# Designing a minibinder against a hemerythrin domain-containing protein

The target is a hemerythrin domain-containing protein from Micromonosporaceae. Its binding site is mostly helical, with a patch of alanines and isoleucines bordered by aspartates on one side and by a lysine and an arginine on another.

Target sequence: MSDAVTLIQQDHRTLAALLDRMRDPAADRATLVEDTVARATAHLRAEEKVYPILAGTDPVEYGEVHRGVPASGEVEERLRILRAADPDDAEFDRALRELTMVFTRHVGEEEAELLLHAGRRIDPDTLSAATAIFDARRRQELRVYGIDDTSG

Starting 70-residue minibinder: SKELLLLAAKFYQAMDGKMMDKMAEVIHELVAHPEKFKSPDDIIDLYLSKAKDLSPEELAKSFAAFAKYA

The predicted pose of the binder on its target:
């Protein structure tokens, strides 16, 4: 099984692709929105559990460099707004642009931190535990939406 | 120790809902303060201290998870 860093990056690519597909007015936006909400929510819940585990390998360095875990609440709020918008309304396009901006910033900040920590050689057992926790929580959240997704 | 961290991760994988939330708190403490944990009992004791709002059914499932791996 891929490790937690790889799984997080794979989720980011999947979510970015879903957001990009929603830009096409001819796409089935209602279905894409529900798929995106499910996958983004599962991703955010799972990474919340993993961040403190990765931070614990060097609390001084992690806390000072990172300055805190990127706030998932802003992404979640934009997801809620997008989900409530009529796909045929101009409000949908605006909500999609705002979600895309917030999500892209979240990804950029998170992946910069993951690269920093990868360059410092994370303890294999800590990474294994983080991977198990990320995968288990992500799959539990997806089951709430009726999605049986396997990690890559 | 790293063995205790891997064990706690196995407990976590056997849980769901509120039980996962409680075990995550324990795992975060184990990572931040590993010196406080000398045996599986230390993990279980801390979990139970955080589990006061779990139902009897949830507690029974917790003990099943502990028995499976400890």

All structures and effects on binding described here come from computation, not measurement. Each design is made from the best one so far, called the reference, and compared with it. The starting minibinder is the first reference.

## The binder's two contact helices

What does K2Y/L6K/Q13V do in the first helix? It is expected to reduce affinity greatly. In the reference, binder Lys2 forms a salt bridge with target Asp123, Leu6 rests against target Asp125, and Gln13 lies over target Ala132 and Ala136. The new design has no reliable pose. Losing the salt bridge may contribute, but the three effects cannot be separated.

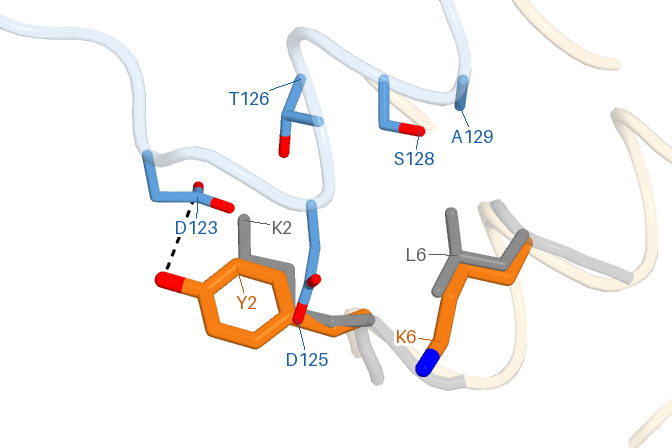
K2Y and L6K, with old side chains in gray, new ones in orange, and target residues including Asp123 and Asp125 in blue. Only one of the repeated predictions is pictured each time, with dashes for its possible hydrogen bonds; a bond that most other predictions lack is treated as absent in the text.

How does M20T fare in the second helix? The design is predicted to bind much more weakly. Binder Met20 lies against target Ala136, Arg137 and Gln140. Threonine is short, branched and polar, so it probably cannot cover the same surface, although the new complex is too uncertain to show this.

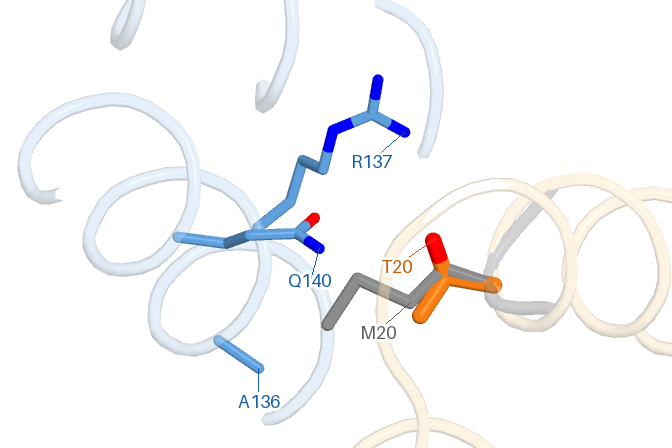
M20T overlaid on the reference pose, with target Ala136, Arg137 and Gln140.

What about A9E/M20Q/D21Y? This set is expected to reduce affinity sharply, and it yields no dependable structure. It puts a charge where binder Ala9 meets target Ala129, makes position 20 polar, and removes the salt bridges from binder Asp21 to target Lys49 and Arg137. Any of these could be costly.

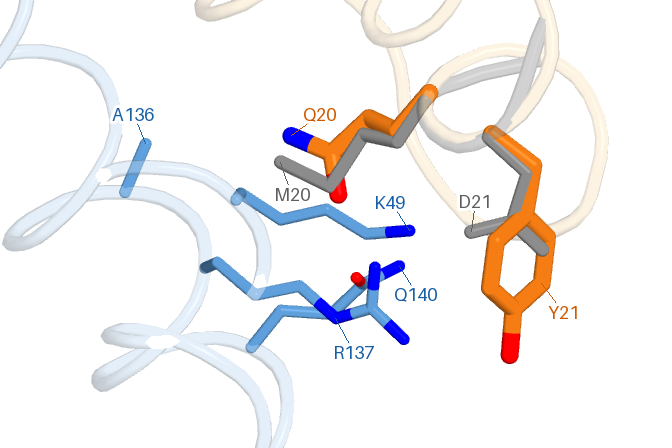
D21Y and M20Q overlaid on the reference pose, with target Lys49, Ala136, Arg137 and Gln140.

What follows from H28E/V31A/P56E? Much weaker binding is predicted, with no clear placement of the binder. In the second helix, His28 hydrogen-bonds to the backbone of target Lys49 and touches target Pro52, while binder Val31 sits against target Ile53 and Gly56. Binder Pro56, in the fourth helix, has no lasting contact. The first two replacements may disturb the interface, though an indirect effect of the third remains possible.

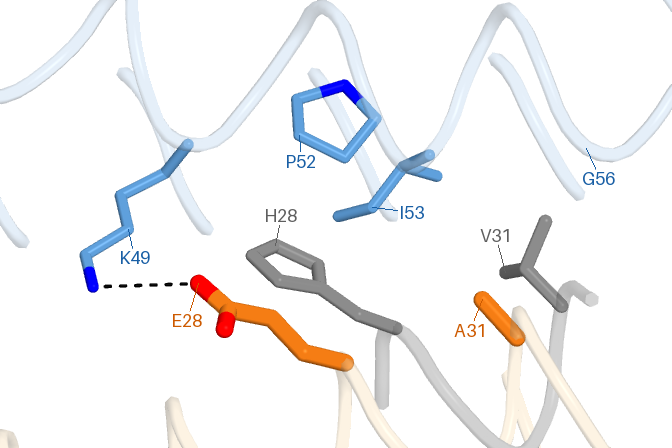
H28E and V31A beside target Lys49, Pro52, Ile53 and Gly56.

What does Q13E do alone? It is expected to reduce affinity greatly. The side chain over target Ala132 and Ala136 keeps its size but gains a negative charge, and the pose becomes uncertain. That charge may be poorly accommodated in this particular sequence, but the contacts do not explain so large a loss.

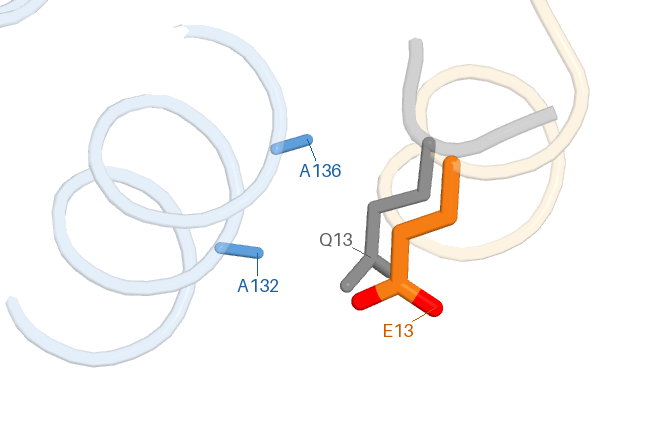
Q13E beside target Ala132 and Ala136.

How does the first helix respond to Y12L? The design is predicted to bind far more weakly. Binder Tyr12 spans target Ile133, Ala136 and Arg137 in the middle of the site. No convincing complex emerges with leucine, which suggests that a hydrophobic side chain alone cannot stand in for tyrosine's shape and polar tip.

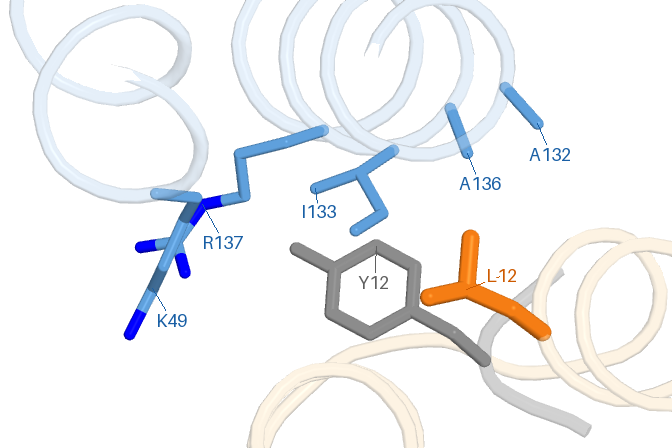
Y12L among target residues including Ile133, Ala136 and Arg137.

What is the effect of K2R? It is expected to reduce affinity, though less severely. Binder Lys2 touches target Asp123 and Asp125 and pairs with the charge of the former. Arginine is also positive, yet gives no trustworthy pose, so side-chain shape may matter alongside charge.

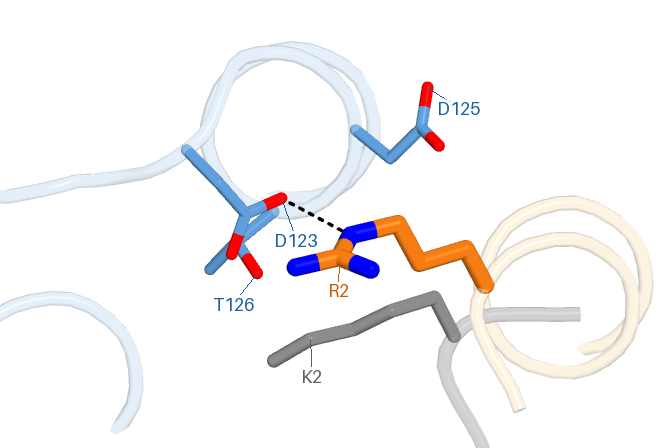
K2R near target Asp123, Asp125 and Thr126.

Where does D16N/M20S/D21N lead? The design is predicted to bind much more weakly, and its placement is unresolved. Binder Asp16, in the loop between the contact helices, touches target Gln140 in the reference. The replacements neutralize it, shorten binder Met20 and remove the charge that Asp21 offers target Lys49 and Arg137. All three designs lacking Met20 fare poorly, but only M20T isolates that position.

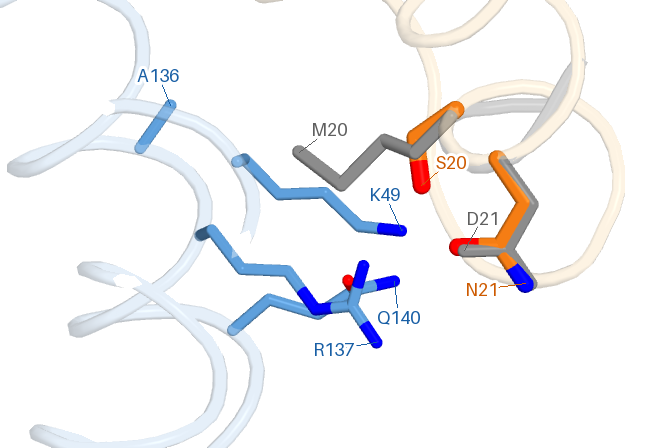
M20S and D21N overlaid on the reference pose, with target Lys49, Ala136, Arg137 and Gln140.

What happens with H28L? A large reduction in affinity is expected. Leucine cannot make histidine's hydrogen bond to the backbone of target Lys49. With no reliable new pose, it is unclear whether the cost lies in losing that bond or in placing a nonpolar group here.

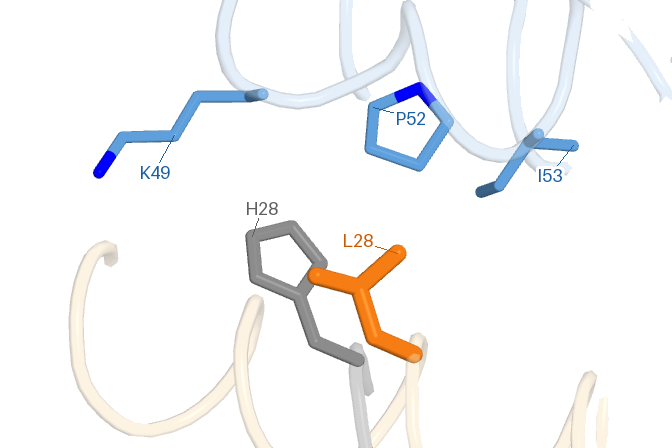
H28L beside target Lys49, Pro52 and Ile53.

## The target's basic pair and neighboring alanines

How does Q13E/M19A/A24D compare? It is predicted to bind much more tightly and becomes the reference, with all three replacements carried forward. In the second helix, binder Ala24 simply touches target Lys49, whereas Asp24 adds salt bridges to both target Lys49 and Arg137. Binder Tyr12 gains a hydrogen bond to that arginine, while binder Asp21 gives up its bridge to the lysine.

Binder Glu13 keeps contact with target Ala132 but not Ala136, and position 19 has no persistent contact before or after. Since Q13E alone is unfavorable, the new salt bridges are the likeliest source of the gain, although this design cannot assign the credit.

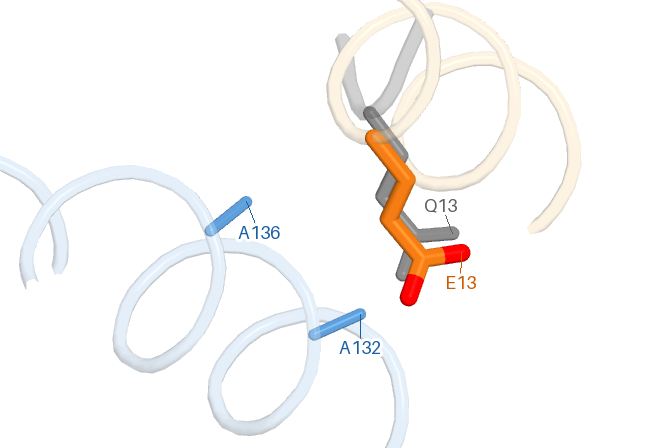
Q13E with target Ala132 and Ala136.

What comes of L6I/Y12W/D24R? These replacements are expected to reduce affinity greatly, leaving no well-defined complex. Binder Arg24 would present a positive charge to target Lys49 and Arg137, so repulsion is plausible. Tryptophan also lacks the hydroxyl of binder Tyr12, and isoleucine changes the shape that Leu6 offers target Asp125 and Ala129.

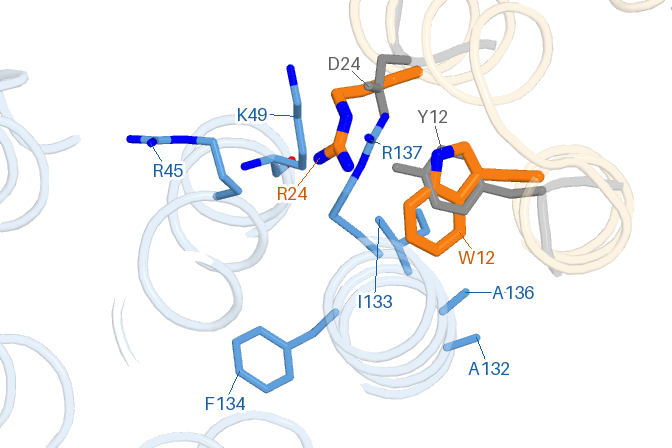
Y12W and D24R overlaid on the reference pose, with target residues including Lys49, Ile133 and Arg137.

What does L5Y do in the first helix? The design is predicted to bind far more weakly. Binder Leu5 fits against target Thr126 and Ala129. A tyrosine ring may be too bulky for that spot, though the new pose is too doubtful to confirm a clash.

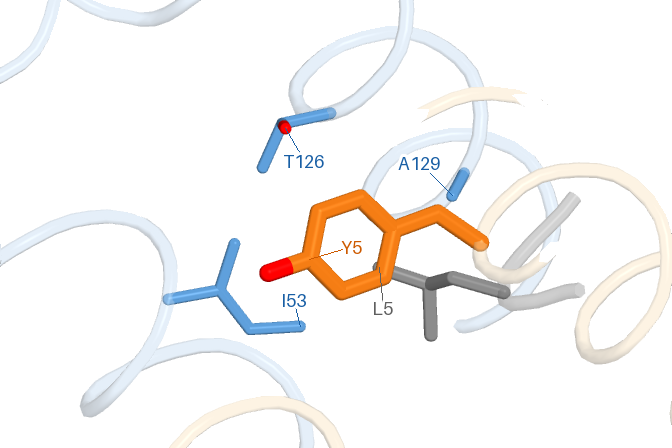
L5Y near target Ile53, Thr126 and Ala129.

And D24M? It is expected to reduce affinity. Methionine still touches target Lys49 and also reaches target Ile133, but both salt bridges disappear, as does the hydrogen bond from binder Tyr12 to target Arg137. This single replacement suggests that a negative charge at position 24 is worth more than added nonpolar contact.

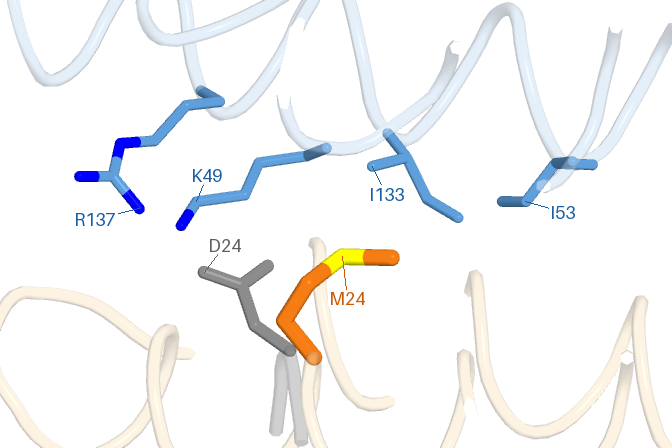
D24M among target Lys49, Ile53, Ile133 and Arg137.

How does L5K fare? Much weaker binding is predicted, and the binder finds no settled position. Lysine brings a charge to where leucine meets target Thr126 and Ala129. Taken with L5Y, this points to a preference for a compact nonpolar side chain.

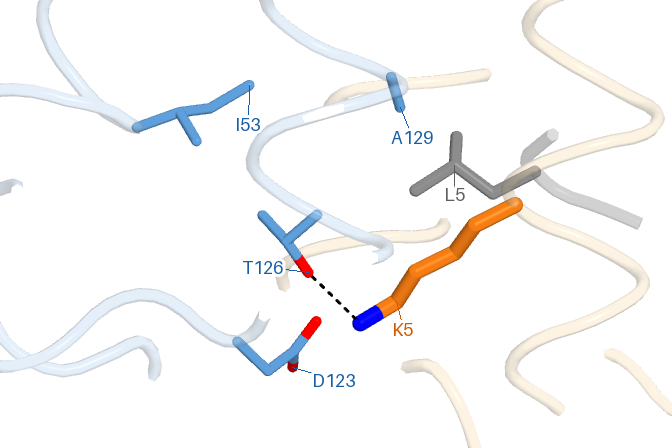
L5K near target Ile53, Asp123, Thr126 and Ala129.

## The rim and center of the site

What does E13F change? It is expected to reduce affinity greatly. Phenylalanine keeps the contact with target Ala132 and adds one with target Arg139. Elsewhere, binder Leu6 gains target Ser128, while binder Ile27 loses target Ile53. The ring may shift the binder across the site, but these contacts do not clearly account for the size of the loss.

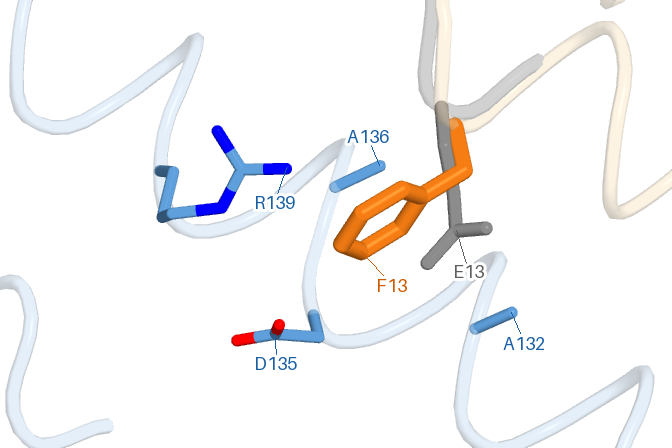
E13F beside target Ala132, Asp135, Ala136 and Arg139.

What is the effect of H28K? It is expected to enhance affinity, and this design becomes the reference. Histidine touches target Lys49 and Pro52 and hydrogen-bonds to the former's backbone, whereas the new lysine has no consistent target contact. Binder Leu5 also loses touch with target Thr126, so the contacts do not explain the gain. Lysine may favor the helix or suit an exposed position better than histidine or leucine does.

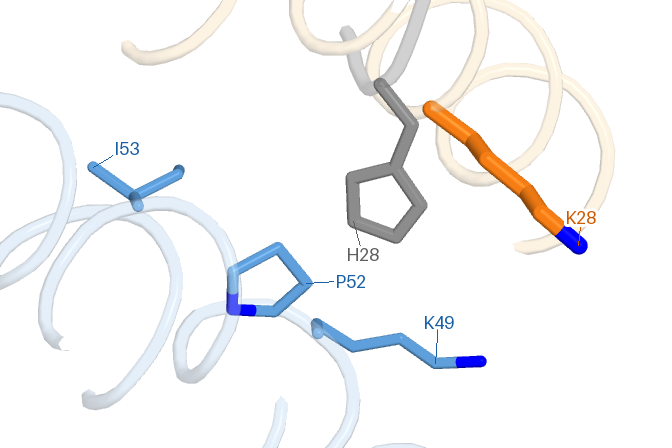
H28K beside target Lys49, Pro52 and Ile53.

What about K2E/Y12F/V31Q? The design is predicted to bind much more weakly and has no credible pose. It reverses the charge facing target Asp123, removes the hydroxyl with which binder Tyr12 can bond to target Arg137, and puts a polar amide where binder Val31 meets target Pro52 and Ile53. Each is a plausible cause, and none is isolated.

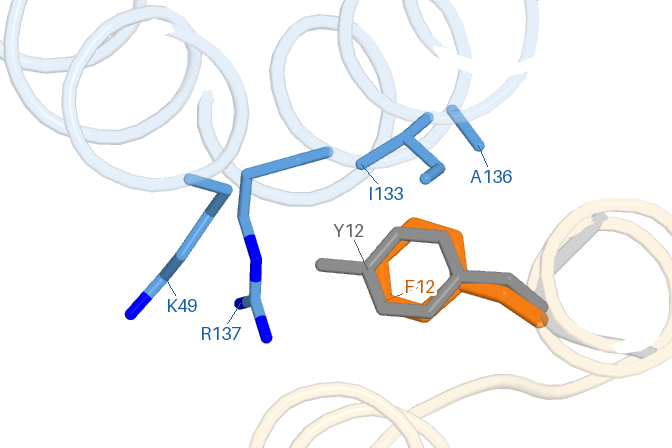
Y12F overlaid on the reference pose, with target Lys49, Ile133, Ala136 and Arg137.

How does L5E compare? It is expected to reduce affinity sharply. Binder Leu5 still rests on target Ala129 in the reference, while the glutamate design cannot be placed with confidence. Both charges and an aromatic ring fare poorly here, consistent with a need for a medium-sized aliphatic side chain.

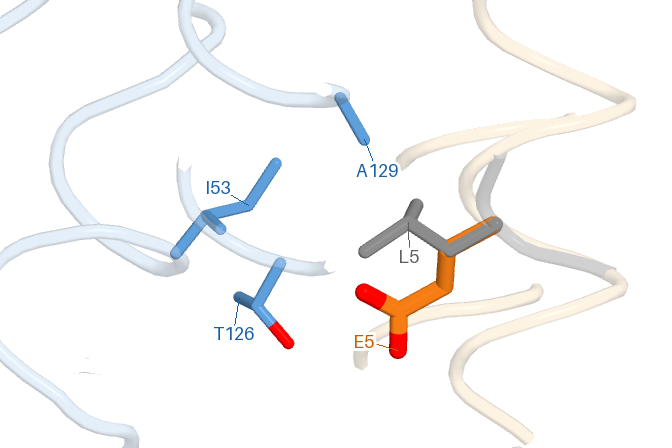
L5E overlaid on the reference pose, with target Ile53, Thr126 and Ala129.

## The whole interface

The best design carries Q13E/M19A/A24D/H28K. It is predicted to bind much more tightly than the starting minibinder, and its interface is modelled with confidence.

Final sequence: SKELLLLAAKFYEAMDGKAMDKMDEVIKELVAHPEKFKSPDDIIDLYLSKAKDLSPEELAKSFAAFAKYA

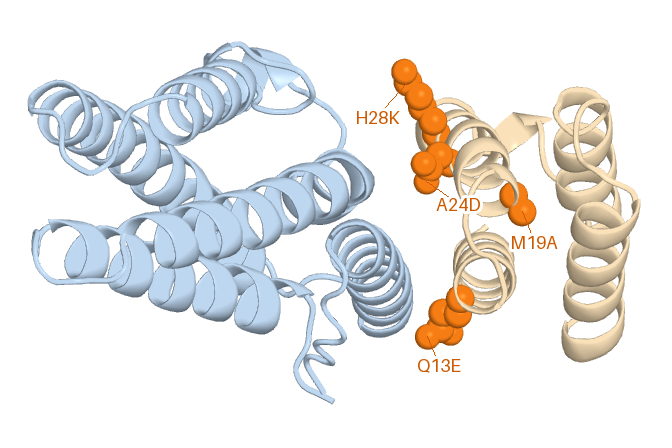
The final complex, with the target in pale blue, the binder in pale orange, and side chains that differ from the start as orange spheres.

What does this target want from a binder? The predictions favor a largely nonpolar strip flanked by matching charges. Binder Leu5, Leu6 and Ala9 gather around target Ala129, while binder Ile27 covers target Ile133 and Val31 meets target Pro52 and Ile53. Single replacements most directly support leucine at 5, tyrosine at 12 and a long, nonpolar methionine at 20.

For the charges, the predictions favor binder Lys2 opposite target Asp123, and binder Asp24 bridging target Lys49 and Arg137, with binder Asp21 also pairing with that arginine. Position 28 does best with lysine, despite its lack of a steady contact.

The predictions argue against charge or a bulky ring at 5, leucine at 12, phenylalanine at 13, a short polar residue at 20, loss of the acid at 24, and leucine at 28. Glutamate at 13 is unfavorable alone yet present in the best design, so it should be judged together with the replacements that accompany it.